Nanobody variants against bacterial UDP-N-acetylmuramoyl-tripeptide--D-alanyl-D-alanine ligase

Target sequence: MLLDDSYNANVGSMTAAVQVLAEMPGYRVLVVGDMAELGAESEACHIQVGEAAKAAGIDRVLSVGKQSHAISTASSVGEHFSDKTALIARLKSLIAEQQVITILVKGSRSAAMEEVVRALQENGTC

Starting nanobody (the binder, numbered sequentially): EVQLLESGGGEVQPGGSLRLSCAASGFTWRILYESWYRQAPGKQREWVSTINSRGSIEYAESVKGRFTISRDNAKNTLYLQMSSLRAEDTAVYYCAKYAYKLLSESVLTFSRYWGQGTLVTVKP

The predicted pose of the binder on its target:
Amino acid sequence: MLLDDSYNANVGSMTAAVQVLAEMPGYRVLVVGDMAELGAESEACHIQVGEAAKAAGIDRVLSVGKQSHAISTASSVGEHFSDKTALIARLKSLIAEQQVITILVKGSRSAAMEEVVRALQENGTC
Amino acid sequence: EVQLLESGGGEVQPGGSLRLSCAASGFTWRILYESWYRQAPGKQREWVSTINSRGSIEYAESVKGRFTISRDNAKNTLYLQMSSLRAEDTAVYYCAKYAYKLLSESVLTFSRYWGQGTLVTVKP
């Protein structure tokens, strides 16, 4: 298992996940929701994650949530979304464009980002 | 290992019909989409049609009403029924399957697999 903390997002775990994603095959996409319980340091922590994604050469960053917008901005390859439906639609278009694509989804438990993972698996349920 | 093998191509007169088949073997990943693409000489490969695992179907505008995509799950075979063929339909036709693997609860890798292609020639 490459990444095992899909519900617990903080600067350390997010940065570690970015490094792992950078080593994955194909077009590498980081999908992020807000990190929770960061207090006054929240903006700086989100910026730090975005900067880590940029430094690691991540190909695209998609964000949803008020605070995670800073991740997209700092990454220089970001797109920010007002809701998960629009983000999922964009992900599906990226998936269709690439021969190989690896997607990592992260966010705090309150961001409920597991909905994104499920949506990407649910294509053609009977 | 994954193998996709197209068949059914050949020469046909304008207005004629052909049915292409794509037999698949060796798949262990979850299939999301099955598609036909084509590549005319000197052109970029273009999308023709897609059927997803739910049976939902889309066509490129240039083939809509003339081509029908279908799937036989028992034979693990994808089909493209082509009718009212025109000179601009001349191309090598490829089937593709798009599949994914869940590496963890939060990490997915998606890959597209391609067949070798089958030539369709519509003679003037």

All structures and changes in binding described here were predicted, and none was measured.

Step 1. The starting binder received S to D at position 53 (CDR2) and L to I at position 103 (CDR3). S53 had no stable contact, and L103 grazed target M24. Predicted binding was essentially unchanged, so neither mutation was kept. D53 grazed target N123 and I103 made no lasting contact, suggesting that both positions were peripheral.

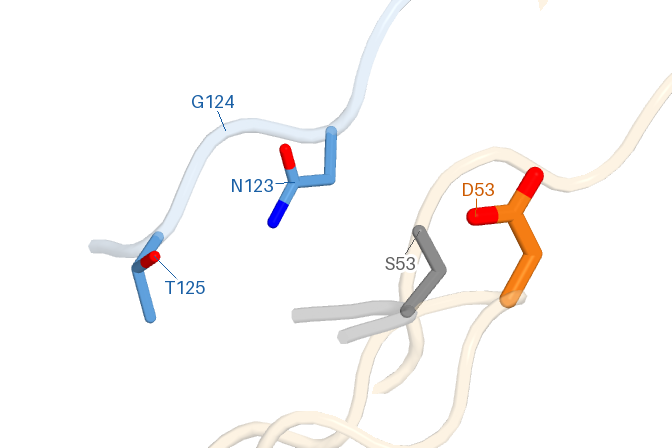
S to D at position 53 near target N123, G124 and T125, with the old side chain gray, the new one orange and target residues blue. Each close-up shows one of several predicted models, with close polar atoms joined by dashes; the text follows the consensus of the predictions, so the two can differ.

Step 2. Y to E at position 33 (CDR1) replaced a ring that lay against target N123. The variant was predicted to bind more tightly and became the running best. E33 only brushed N123, but the backbone of binder L32 gained a hydrogen bond to that residue. Removing the ring may have let the loop settle more favorably.

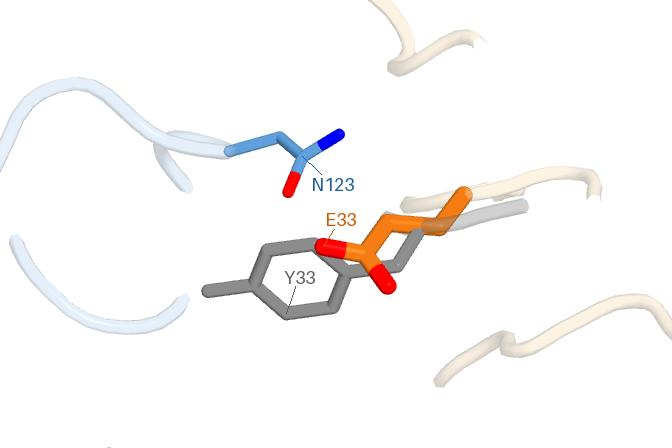
Y to E at position 33, with target N123.

Step 3. Y to A at position 98 (CDR3) removed a side chain that rested on target I95 and hydrogen-bonded to its backbone. The mutation was expected to help and was carried forward. A98 had no stable contact, and hydrogen bonds were lost from binder L32 to target N123 and from the binder S106 side chain to target V105. The contacts did not explain the gain, although a large ring may have fitted poorly here.

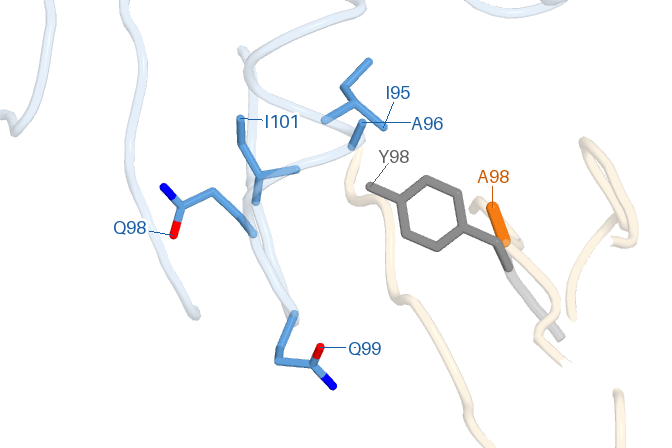
Y to A at position 98, with target I95, A96 and I101.

Step 4. S to N at position 111 enlarged a residue that lightly touched target Q99 and V100. Predicted binding stayed about level, and the serine was retained. N111 packed against target V100, and binder R112 against target A96, apparently to little benefit.

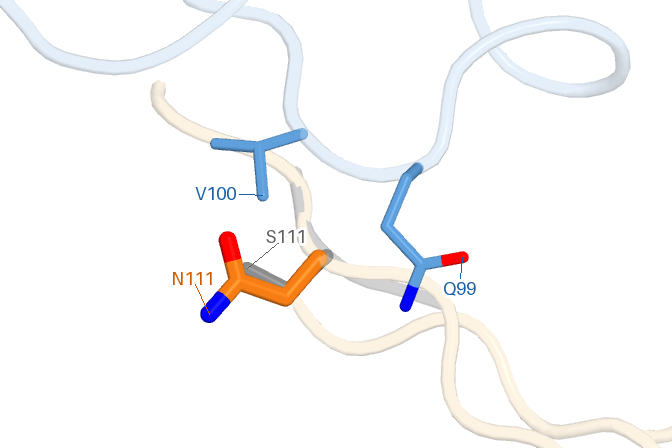
S to N at position 111, with target Q99 and V100.

Step 5. Y to H at position 100 was combined with F to M at position 110. Y100 had leaned on target Q121, while F110 had sat among target I95, I101 and I103 and bonded backbone to backbone with I101. The variant was predicted to bind far more weakly and was dropped. It could not be placed reliably on the target. Loss of aromatic packing against the isoleucines was a plausible cause, but the two effects were not separated.

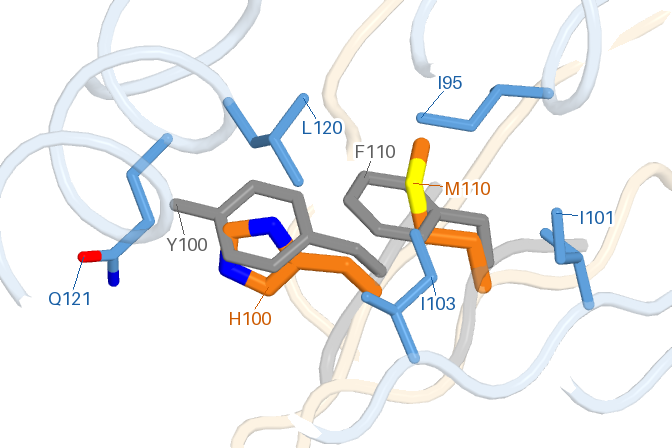
Y to H at position 100 and F to M at position 110, with target I95, I101, I103 and Q121.

Step 6. L to H at position 108 came with R to P at position 112. L108 had contacted target V117, L120 and Q121, and the backbones of L108 and R112 had paired with target I103 and Q99, respectively. The mutations were expected to hurt greatly and were not kept. No dependable binding mode emerged. Histidine is more polar than leucine, and proline lacks a backbone amide hydrogen, so either could have disrupted the interface.

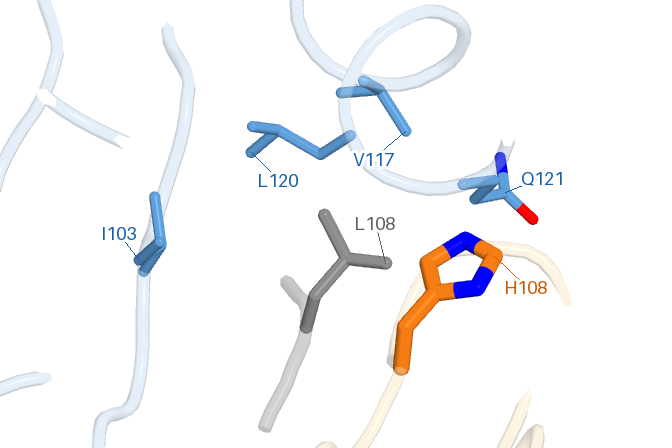
L to H at position 108, overlaid on the earlier pose, with target I103, V117, L120 and Q121.

Step 7. T to W at position 109 was paired with F to V at position 110. T109 had hydrogen-bonded to target T102, and F110 had covered the three target isoleucines. The pair was predicted to weaken binding sharply and was discarded. The binder shifted, with W109 against target M24 and V110 only skimming target I101 and I103. Both positions lost their hydrogen bonds, and valine was probably too short to replace the ring, though either mutation could have driven the decline.

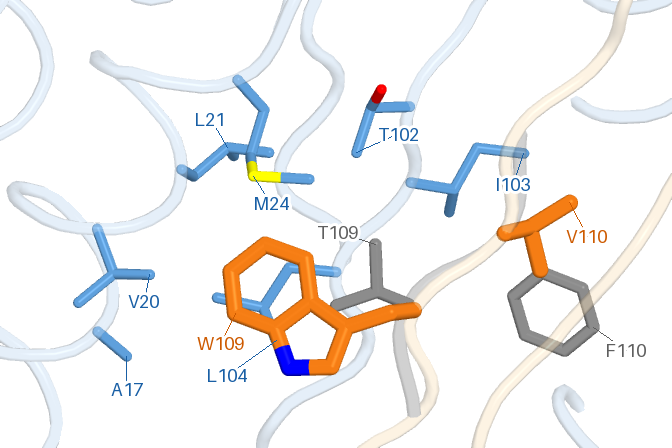
T to W at position 109 and F to V at position 110, with the old binder overlaid on the new pose near target M24, T102 and I103.

Step 8. L to G at position 108 and T to I at position 109 replaced the leucine facing target V117, L120 and Q121 and the threonine bonded to target T102. The variant was predicted to bind much more weakly, and the running best stood. Its placement was uncertain. Lost leucine packing, a looser backbone or the missing hydroxyl could each have contributed.

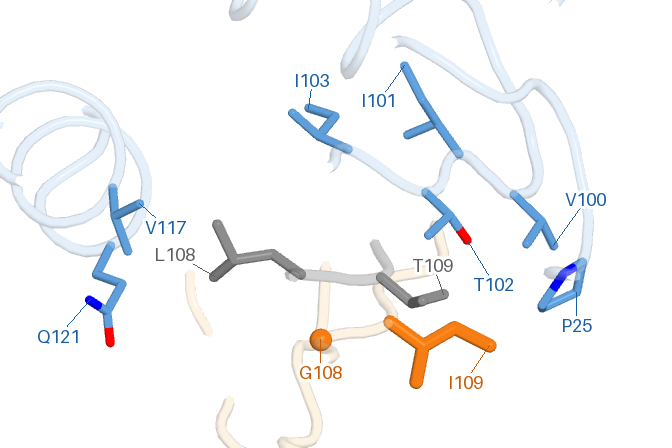
L to G at position 108 and T to I at position 109, overlaid on the earlier pose, with target T102, I103 and V117.

Step 9. S to T at position 106 accompanied T to S at position 109. S106 had shared a backbone hydrogen bond with target V105, and T109 had bonded to target T102. The exchange was expected to hurt and was not adopted. Both bonds survived, and binder L102 and R112 gained packing against target Q121 and Q99, respectively, so the contacts left the loss unexplained.

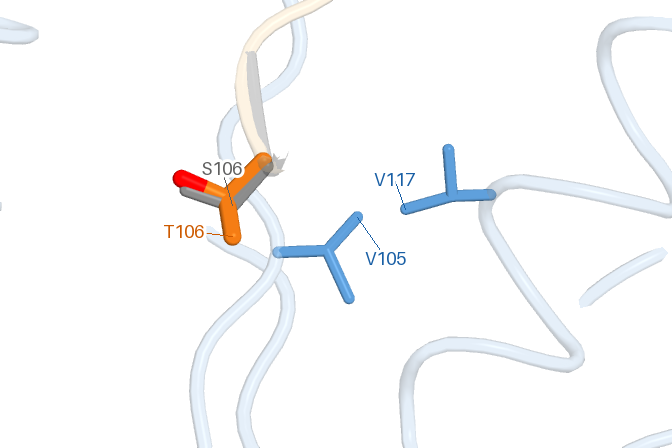
S to T at position 106, with target V105 and V117.

Step 10. F to H at position 110 altered only the ring lying against target I95, I101 and I103. It was predicted to weaken binding severely, and phenylalanine stayed. No reliable pose was found. This single mutation suggested that the nonpolar patch tolerated a smaller, polar ring poorly.

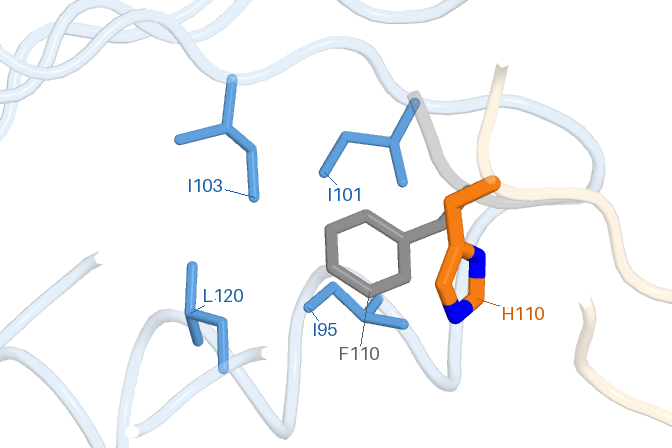
F to H at position 110, overlaid on the earlier pose, with target I95, I101, I103 and L120.

Step 11. L to N at position 32 (CDR1) was made with N to Y at position 52 (CDR2). L32 had rested against target N123, and N52 had hydrogen-bonded to that residue's backbone. Predicted binding hardly moved, and neither mutation was kept. N32 preserved the packing, whereas Y52 had no stable contact. New hydrogen bonds from binder Y100 and R112 to the target backbone may have offset the lost one.

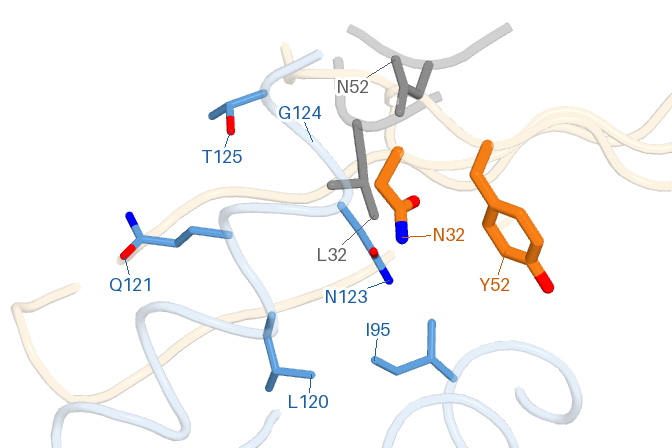
L to N at position 32 and N to Y at position 52, with target Q121, N123 and G124.

Step 12. S to P at position 111 was joined by R to G at position 112. S111 had brushed target Q99 and V100, and R112 had held Q99 through backbone hydrogen bonds. The variant was predicted to bind far more weakly and was set aside. Its position on the target was unresolved. A rigid proline beside a flexible glycine may have disfavored the extended shape needed for backbone pairing.

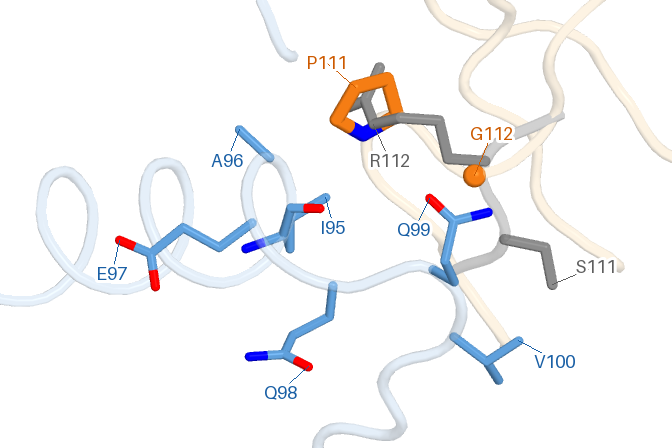
S to P at position 111 and R to G at position 112, overlaid on the earlier pose, with target A96, Q99 and V100.

Step 13. S to G at position 106 removed the side chain from the residue paired with target V105. No clear change in binding was predicted, and the serine remained. G106 kept the backbone bond, although binder L108 lost its packing against target V117. The serine side chain therefore seemed dispensable.

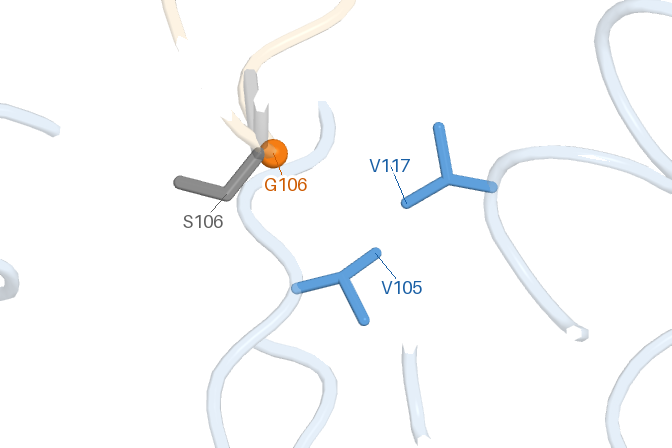
S to G at position 106, with target V105 and V117.

Step 14. L to S at position 102 replaced a binder residue in glancing contact with target V117 and Q121. The mutation was predicted to be roughly neutral and was not retained. S102 hydrogen-bonded to Q121, probably trading one minor interaction for another.

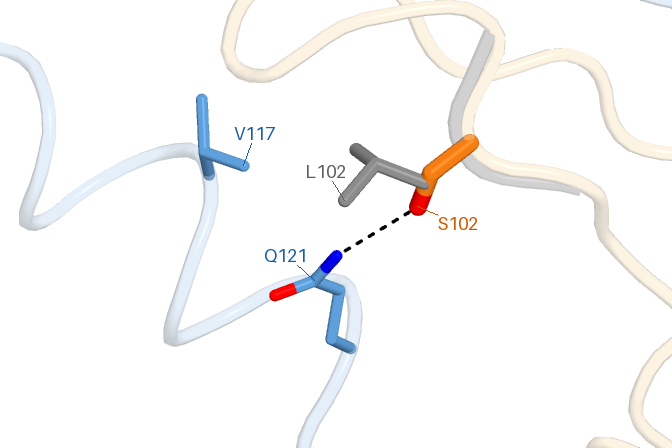
L to S at position 102, with target V117 and Q121.

Step 15. V to T at position 107 put a hydroxyl into a side chain that packed against target L104. Predicted binding was similar, leaving the running best unchanged. T107 only skimmed target T102, I103 and L104, which suggested that the valine's packing had contributed little.

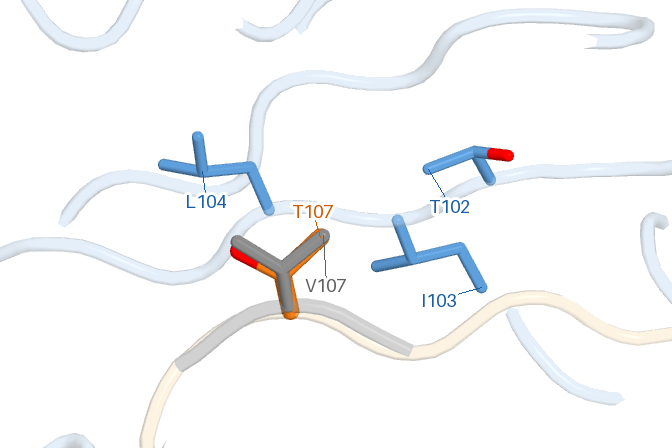
V to T at position 107, with target T102, I103 and L104.

Step 16. A to L at position 98 was combined with V to L at position 107. A98 had lacked stable contacts, and V107 had packed only against target L104. The variant was predicted to bind much more tightly and became the running best. L98 reached target I95, while L107 spanned target M24, T102 and L104. Both leucines probably buried more nonpolar surface, but neither could be credited alone.

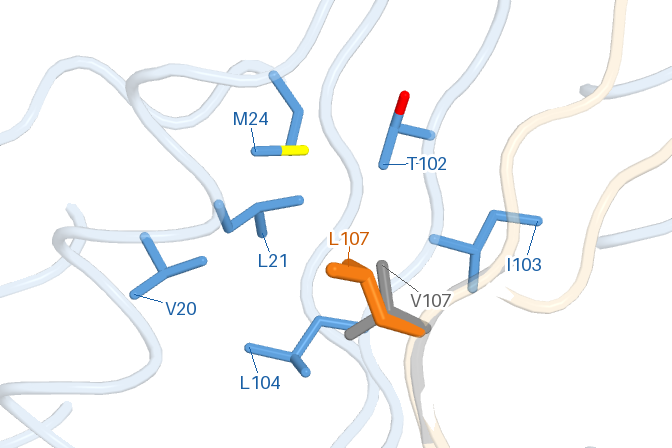
V to L at position 107, with target M24, T102 and L104.

Step 17. L to W at position 98 came with S to I at position 111. L98 had lain against target I95, and S111 had grazed target Q99 and V100. The pair was predicted to weaken binding greatly and was not kept. W98 contacted target I95 and A96, I111 met target V100, and binder F110 reached target L120. These added contacts did not explain the loss. Crowding by a large ring would agree with step 3, but I111 could also have been responsible.

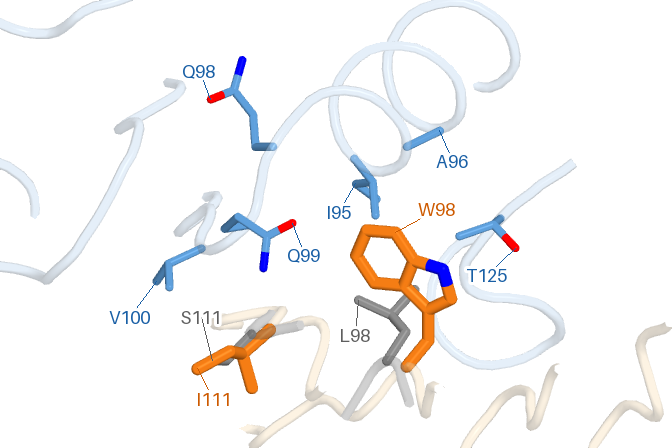
L to W at position 98 and S to I at position 111, with target I95, A96 and V100.

The best design overall came from step 16 and was predicted to bind far more tightly than the start. It carried Y to E at position 33, Y to L at position 98 and V to L at position 107.

Final sequence: EVQLLESGGGEVQPGGSLRLSCAASGFTWRILEESWYRQAPGKQREWVSTINSRGSIEYAESVKGRFTISRDNAKNTLYLQMSSLRAEDTAVYYCAKLAYKLLSESLLTFSRYWGQGTLVTVKP

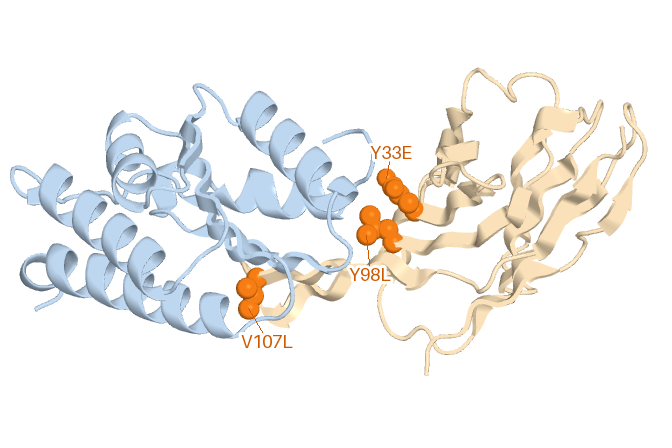
The final complex, with the target pale blue, the binder pale orange and side chains that differ from the start as orange spheres.

The predictions favored an extended CDR3 running along a target strand, with the backbones of binder positions 106, 108, 110 and 112 bonded to target V105, I103, I101 and Q99, respectively. The clearest side-chain preference was for phenylalanine at 110, against target I95, I101 and I103. The favored design also had leucines at 98, 107 and 108, facing target I95, the M24 and L104 patch, and V117, with threonine at 109 bonded to target T102. Glutamate was preferred to tyrosine at 33, while the mutations tried at binder positions 32, 52, 53, 102 and 103 made little difference. The predictions disfavored histidine at 110 and, probably, large aromatic rings at 98. On the evidence of paired mutations only, they also argued against shrinking F110, replacing L108 or T109, and placing proline or glycine within binder positions 108 to 112.